The starting design was a 75-residue minibinder that laid a four-stranded sheet against a blue (type 1) copper domain-containing protein from Pseudomonadota. All structures and binding effects described here were computed, not measured.

Target sequence: MKTFKPDPRRRLILSAGGGLLLSAIVFRRANAADEIEIAMSGTPTGSDVWFRPNGLWVKRGQAVRWVNRDVGNVHTTTAYHPDNHKPLRMPKSAHAWDSGYLLPNESFVVTFQETGVYDYFCTPHEHAGMVGRIVVGEVDAAERPYADTDAQLPAVAVAGFPDIASILKTKR

Starting binder: MSVKIVNISVEFKGKDKVTDDDAEDEFLEILKEKGLLDEDAEIEMDIVRRGNRLVVIAFADGNDVFNLNVKLVKR

A model of the two together, with the target as the first chain:
């Protein structure tokens, strides 16, 4: 029986490893692995709706994903900003966002670069008090960046923002 | 004084398409038949489409929110 000596320099690797060859070159950044989730939720009867958590602290550069977990409703995540026809309740230098309508199981991601306090709401449910607050980076626990009353918002929305001190206690 | 949130689900059988106007007109009739709107109520509607599903969202008198969740069934 004759012995065979394959060329060891590489050919077996190429024939075996369609995945070895060039897929090792491509590692795409996995945005989902570093994301913090906020659920958009509601009661089965539709009588109440909310963000959970409705107050969140994140470091600068953190991605946040809103996921609609409410099978009965569409929801949005929408910043309080003049581009959204609302008063400014976020850092002036930061970019506003508006997901548009998210159906059940749909999601939307924002990455937060600018330090400050970001107030947001669900467009169809602002008058139901569906609001949230994200504190980005190092913010003074005593800071009150936005008025306690605002004639341009429903009173139930203004009342729904968690205070900054409470959010800062949730830092990890 | 709480805002009303109401969700209604229907199937539109025998159709694989419905226009925005037809869906909005049907939803308005449903809301009136169920006594959820006065005849002269001011409403705004939006539509979201995803494959064979659409949602019609109605805002009545500035505060109440009604959803019509529609599934289109070809037969």
């Amino acid at each position: 029986m004759k012995t065979f000596k394959p060329d060891p320099r590489r050919r077996l690797i190429l024939s075996a490893g369609g995945g070895l060859l060039l897929s090792a070159i491509v590692f795409r950044r996995a945005n989902a692995a570093d994301e913090i989730e906020i659920a958009m939720s509601g009661t089965p009867t539709g009588s109440d709706v909310w963000f959970r958590p409705n107050g969140l602290w994140v470091k600068r550069g953190q991605a946040v994903r809103w996921v609609n977990r409410d099978v009965g409703n569409v929801h949005t995540t929408t910043a309080y900003h003049p581009d959204n026809h609302k008063p400014l309740r976020m850092p002036k230098s930061a970019h506003a966002w508006d997901s548009g309508y998210l159906l059940p199981n749909e999601s939307f991601v924002v990455t937060f670069q600018e330090t400050g306090v970001y107030d947001y709401f669900c467009t169809p449910h602002e008058h139901a008090g569906m609001v949230g607050r994200i504190v980005v980076g190092e913010v003074d626990a005593a800071e009150r960046p936005y008025a306690d009353t605002d004639a341009q918002l429903p009173a139930v929305a203004v009342a729904g923002f968690p205070d900054i001190a409470s959010i800062l206690k949730t830092k990890r | 004084m709480s805002v009303k949130i109401v969700n209604i689900s229907v199937e539109f059988k025998g159709k694989d398409k419905v226009t925005d106007d037809d869906a909005e007109d049907e939803f308005l009739e449903i809301l009136k038949e169920k006594g959820l709107l006065d005849e002269d109520a001011e409403i705004e509607m939006d539509i979201v489409r995803r494959g064979n599903r659409l949602v019609v969202i109605a805002f009545a008198d500035g505060n109440d929110v009604f959803n019509l969740n529609v599934k289109l069934v070809k037969r």

At the centre of the interface, binder Val48, Val55 and Ile57 covered a patch formed by target Val74, Tyr101 and Leu103. Binder Asp46 and Arg50 hydrogen-bonded to that tyrosine, and Arg50 also paired with target Glu106. Nearby, binder Phe59 and Val65 rested on target Pro124, while Val3 and Asn63 met target His127. Binder Ile5 lay against target Gly46, Val49 and His125, and Asn7 and Asn67 hydrogen-bonded to target Gly72 and Asn73, respectively. Each round mutated the template, meaning the best design so far, which was replaced only when a variant scored above it.

## Round 1

R50I/V55Q/F59H scored far below the template, with no reliable binding pose. Isoleucine could not reproduce Arg50's salt bridge to target Glu106, and the other mutations put polar groups where the binder had covered target Val74, Leu103 and Pro124. Any of these changes could have been responsible.

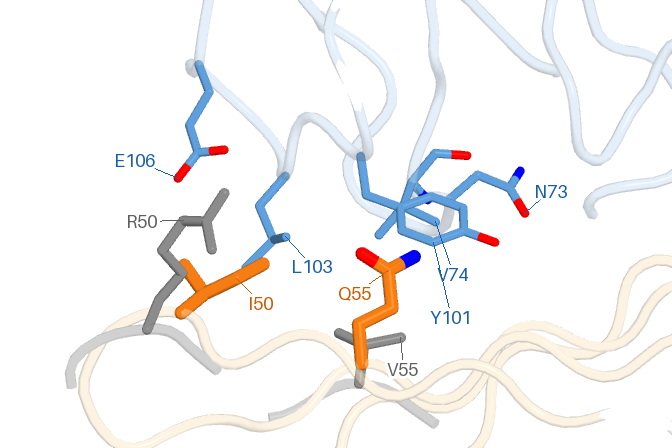
R50I and V55Q overlaid on the earlier pose near target Val74, Tyr101, Leu103 and Glu106, with old side chains gray, new ones orange and target residues blue. In every panel, a dashed line is a polar contact in that particular model; the text counts only contacts that most of the models share.

## Round 2

N7S/N63I/V65T was predicted to bind far worse, and its placement was uncertain. It replaced the asparagines that had hydrogen-bonded to target Gly72 and His127 and introduced a hydroxyl beside target Pro124. Their separate effects could not be resolved.

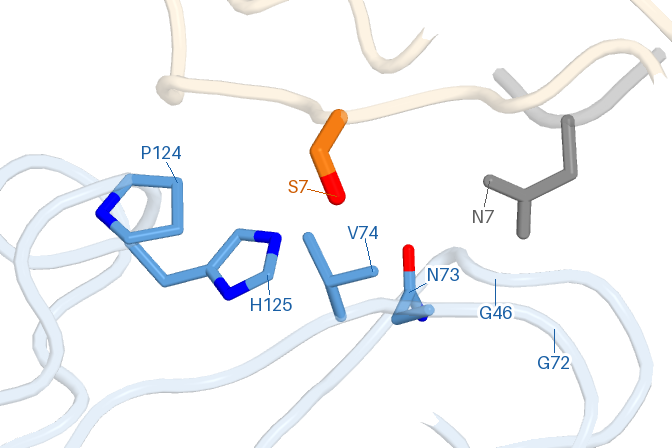
N7S overlaid on the earlier pose near target Gly72 and Asn73.

## Round 3

I5V/V65I/N67F reduced predicted binding. The shorter Val5 lost target Val49, while Ile65 stayed on target Pro124. Phe67 traded a hydrogen bond to target Asn73 for packing against Val74, Pro124 and His125. The binder shifted, perhaps to accommodate the ring, and binder Asn7 picked up a bond to Asn73.

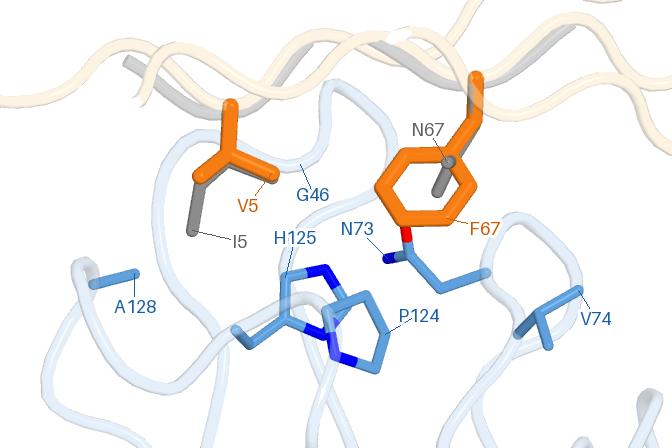
I5V and N67F near target Gly46, Val74, Pro124 and His125, with the old binder overlaid on the new pose.

## Round 4

With N7P/I57L/V65L, predicted binding fell sharply and no dependable pose emerged. Proline lacked the amide with which Asn7 had bonded to target Gly72, and it generally disrupts strands. The leucines kept the hydrophobic character but changed the shapes facing target Val74, Tyr101 and Pro124.

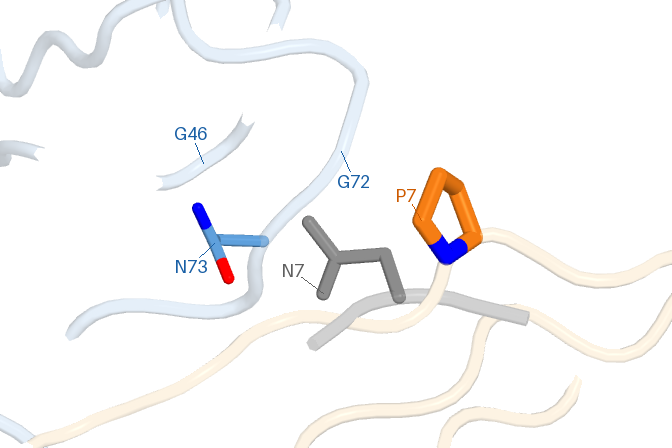
N7P overlaid on the earlier pose near target Gly46, Gly72 and Asn73.

## Round 5

I5T/N7S/R50I scored far below the template and could not be placed with confidence. It shortened the side chains facing target Val49 and Gly72 and removed the charge opposite target Glu106. Both N7S and R50I had appeared in earlier low-scoring variants, but never alone.

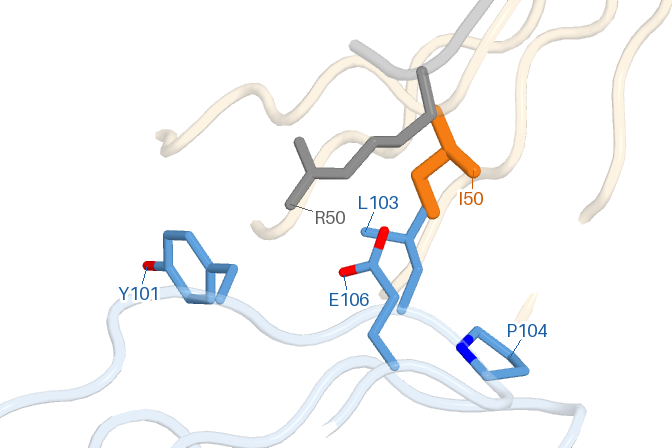
R50I overlaid on the earlier pose near target Tyr101, Leu103 and Glu106.

## Round 6

Predicted binding was greatly reduced by R50H/I57L/V65R, which yielded no convincing pose. Histidine, shorter than arginine and mostly neutral, was probably a poor partner for target Glu106. The variant also reshaped the contact with target Val74 and Tyr101 and put a long, charged side chain where valine had met target Pro124.

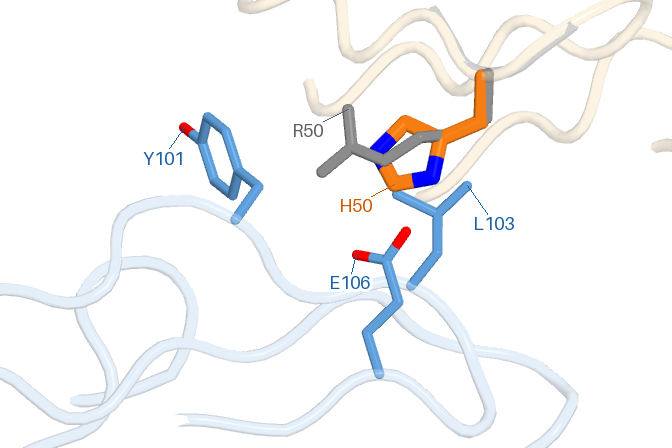
R50H overlaid on the earlier pose near target Tyr101, Leu103 and Glu106.

## Round 7

I8F/N63I/N67I scored above the template and replaced it. Ile63 still lay against target His127, without the hydrogen bond, and Ile67 only grazed target Gly72, Asn73 and Val74. Position 8 had no stable contact before or after. As the binder shifted, its Arg53 reached target Leu103 and its Asn69 bonded to the Gly72 backbone, while Asn7 loosened from Gly72. The gain may have come from this repositioning. N63I, also present in round 2, was evidently tolerable in this company.

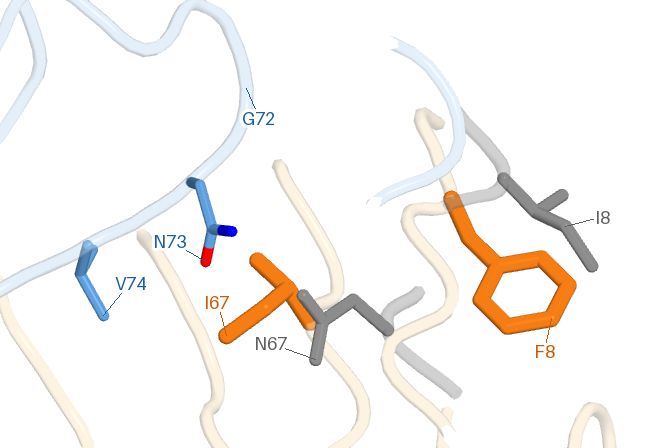
N67I and I8F, with target Gly72, Asn73 and Val74.

## Round 8

E44K/I63L/N69S was predicted to bind much worse than the new template. Leu63 still touched target His127, and position 44 remained without a steady partner. The clearest loss was at binder position 69, where serine, possibly too short, no longer engaged target Gly72.

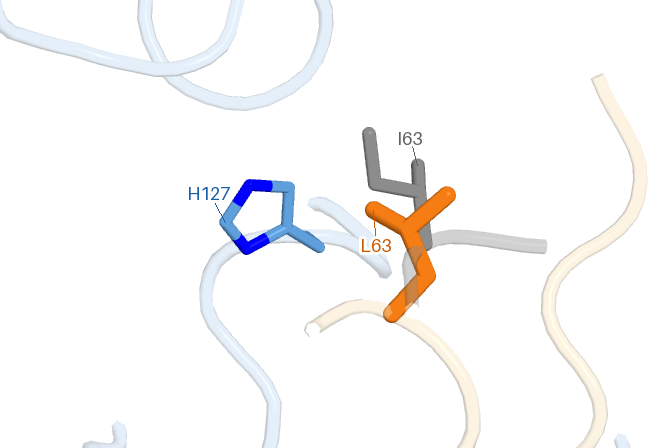
I63L beside target His127.

## Round 9

V3D/I43Q/N69T greatly reduced predicted binding and left the pose unresolved. A carboxylate replaced the valine against target His127, and threonine replaced the asparagine bonded to target Gly72. Binder Ile43 had made no lasting target contact, so any effect there was probably indirect.

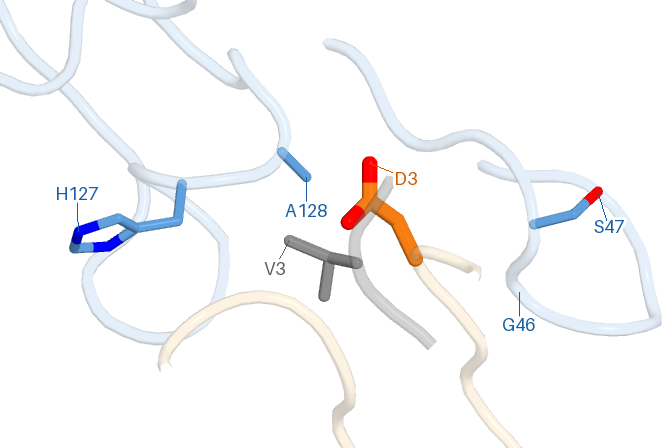
V3D near target Ser47, His127 and Ala128.

## Round 10

S2R/I5T/N7K improved predicted binding and became the template. Where Asn7 had only brushed the target, Lys7 formed a salt bridge with target Asp70, bonded to the backbone of Pro44 and Val71, and lay along Gly72 and Asn73. Its length and positive charge appeared well suited to this cluster of oxygen atoms, although it was not tested alone. Thr5 kept target Gly46 but lost His125, and Arg2 lightly touched target Ser47 and Asp48. In the shifted pose, binder Asp21 also paired with target Lys2.

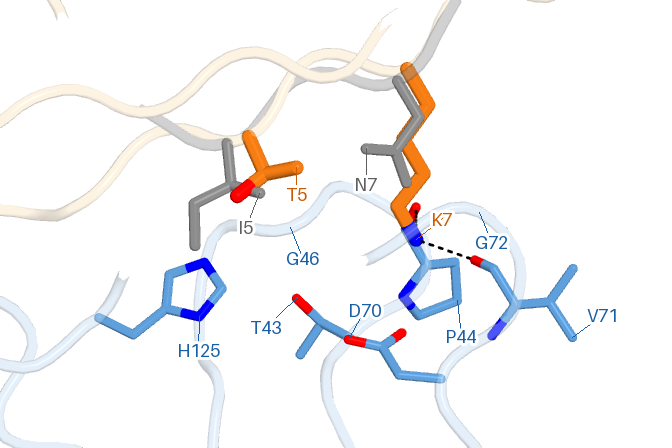
N7K and I5T near target Pro44, Gly46, Asp70 and Val71, with the old binder overlaid on the new pose.

## Round 11

The single mutation N69L scored above the template and was carried forward. It exchanged a hydrogen bond to target Gly72 for packing against both Gly72 and Pro104, suggesting that nonpolar reach mattered more here than the bond. The pose adjusted, with binder Thr5 bonding to the backbone of target Gly46 and Ser47, while the salt bridge from binder Asp21 and the contact between binder Val48 and target Leu103 disappeared.

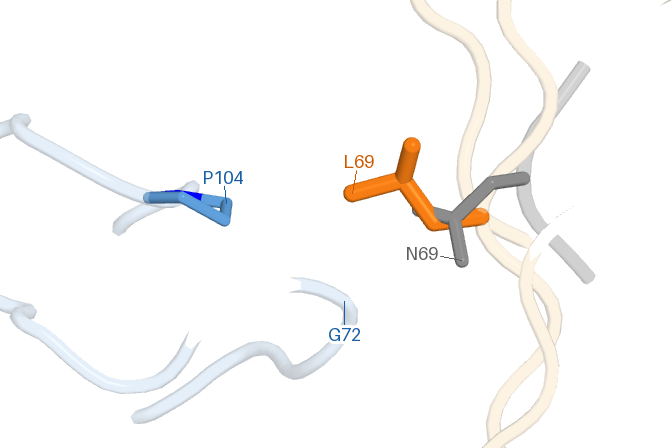
N69L beside target Gly72 and Pro104.

## Round 12

V65S alone was predicted to bind far worse, with no trustworthy pose. Val65 had packed against target Pro124 and His125. In this template, a small polar serine apparently could not replace that cover for the two rings.

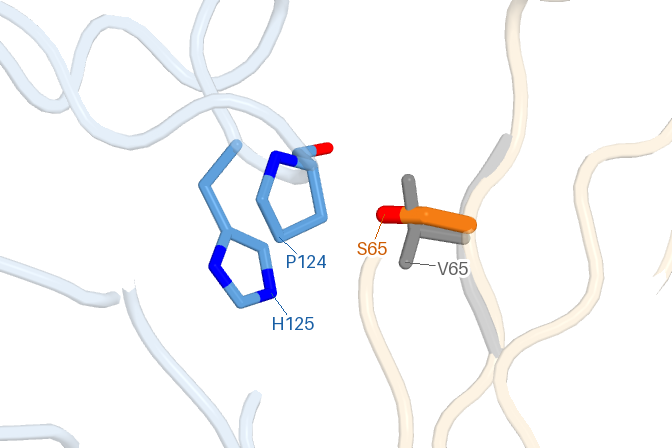
V65S overlaid on the earlier pose near target Pro124 and His125.

## Round 13

Predicted binding was improved by V3A/S9Q/D21E, which became the template. Ala3 stayed against target His127 and added a hydrogen bond between the two backbones, perhaps because its smaller side chain allowed a closer approach. Gln9 bonded to and packed against target Gly72, which serine had scarcely reached. Position 21, in the binder's helix, had no steady contact. The shift also brought binder Arg2 onto target Ala128, while Thr5 lost its bonds to the Gly46 and Ser47 backbone.

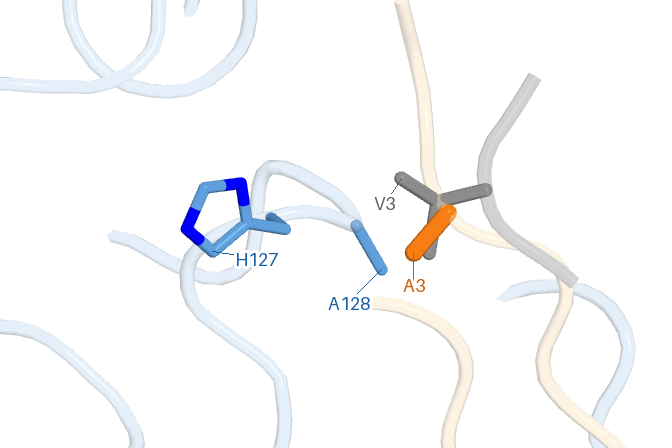
V3A near target His127 and Ala128, with the old binder overlaid on the new pose.

## Round 14

V55A left predicted binding essentially unchanged and was not kept. Alanine retained target Leu103 but lost Val74, as did binder Ile57. New packing of binder Asp46 on target Tyr101 and of binder Leu69 on Leu103 may have compensated.

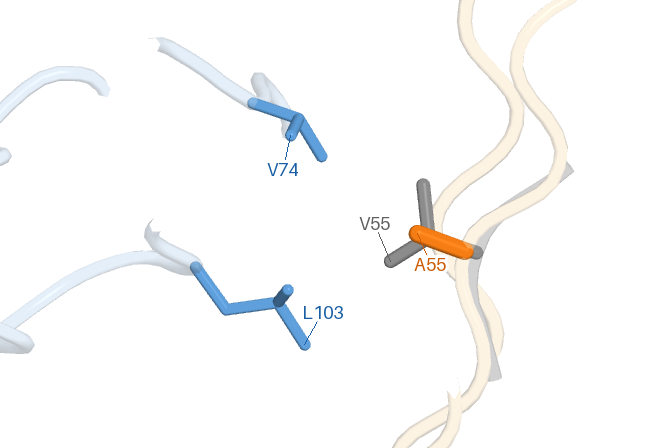
V55A beside target Val74 and Leu103.

## Round 15

V6A/V55A/V65S scored about level with the template, which was retained. Position 6 only skimmed target Thr45 and Gly46 with either residue, and Ala55 again lost target Val74. Ser65 gave up target His125 but stayed against Pro124 and hydrogen-bonded to its backbone. The contrast with round 12 suggested that the cost of serine depended on the surrounding sequence.

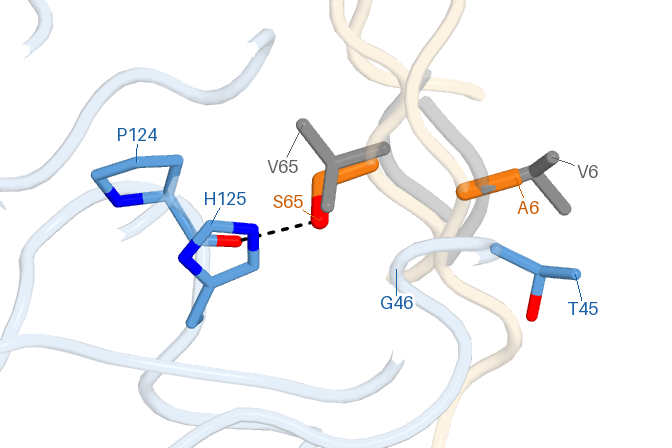
V65S and V6A near target Thr45, Gly46, Pro124 and His125.

## Round 16

D20A/E24K/V65S was predicted to bind worse. The two helix positions had no stable target contacts before or after. Ser65 again bonded to the backbone of target Pro124, but this time packed against neither Pro124 nor His125, and binder Thr5 lost its bond to His125. The hydroxyl's bond may have been insufficient without the packing.

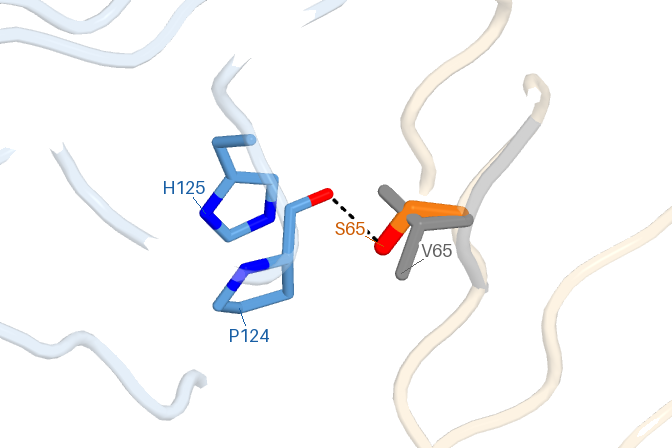
V65S near target Pro124 and His125, with the old binder overlaid on the new pose.

## Round 17

R2K/T5I/R53E scored far below the template. Lys2 kept the salt bridge to target Asp48 but lost arginine's backbone bonds to Ser47 and Ala128 and its contact with Val156. Ile5 packed more widely but could not hydrogen-bond to target His125. Glu53 lost the bond to the target Pro104 backbone and replaced a salt bridge to Glu106 with a like charge. These polar losses plausibly outweighed the added packing.

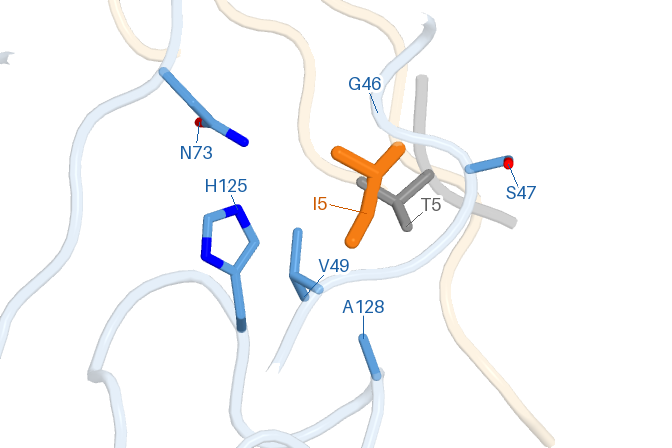
T5I near target Gly46, Val49, His125 and Ala128.

## Round 18

E44D/R50M/F59Q reduced predicted binding. Met50 packed against target Tyr101 and Leu103 but lacked arginine's bond to the Tyr101 backbone and its salt bridge with Glu106. Gln59 lost the contact that phenylalanine had made with target Pro124. New contacts from binder Asp44 to target Thr3 and from binder Ile67 to Pro124 apparently did not make up the difference.

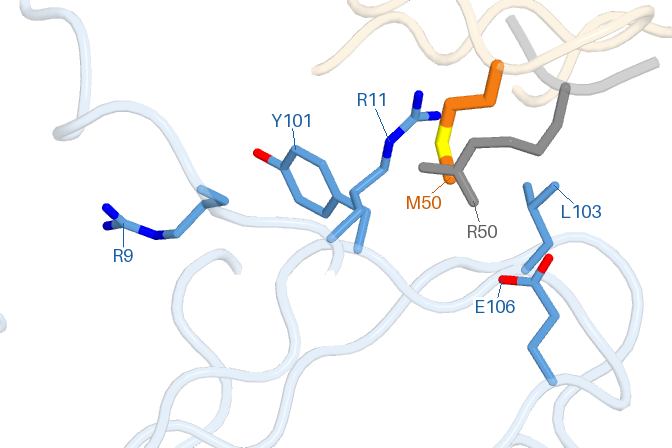
R50M near target Tyr101, Leu103 and Glu106.

## The final design

The best design was the template from round 13, which scored far above the start and had a confidently modelled interface. It carried S2R/V3A/I5T/N7K/I8F/S9Q/D21E/N63I/N67I/N69L.

Final binder: MRAKTVKFQVEFKGKDKVTDEDAEDEFLEILKEKGLLDEDAEIEMDIVRRGNRLVVIAFADGIDVFILLVKLVKR

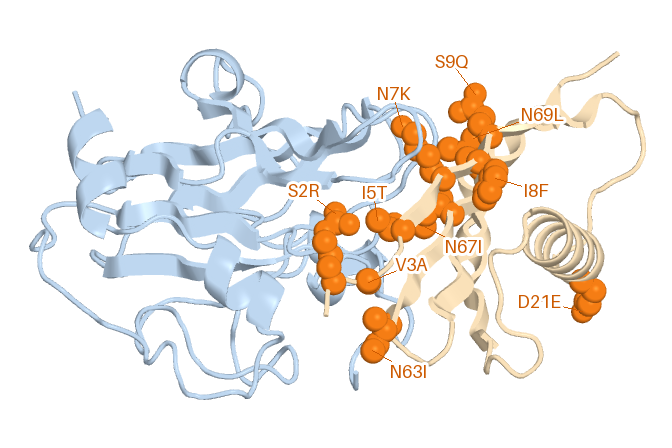
The whole final complex, with the target pale blue, the binder pale orange and side chains that differ from the start as orange spheres.

The predictions favored a largely nonpolar centre bordered by long, positively charged side chains. Binder Arg2 paired with target Asp48, Lys7 with Asp70, and Arg50 and Arg53 with Glu106, and all four also bonded to the target backbone. Every variant lacking Arg50 scored lower, although each carried other mutations too.

In the centre, the models favored hydrophobic binder residues at 48, 55 and 57 over target Val74, Tyr101 and Leu103, with alanine tolerated at 55. Binder Phe59 and Val65 covered target Pro124, Ile63 met His127, and Ile67 met Asn73 and Val74. Leucine at 69, against target Gly72 and Pro104, was the only improvement isolated by a single mutation. The favored combinations also included a small residue at binder position 3 beside target His127, threonine at 5 to bond with His125, and glutamine at 9 to reach Gly72.

The predictions argued against removing the basic anchors, placing a negative charge near target Glu106, or shortening binder position 69. Polar replacements at binder positions 59 and 65 were also risky, and serine at 65 escaped a predicted penalty in only one background.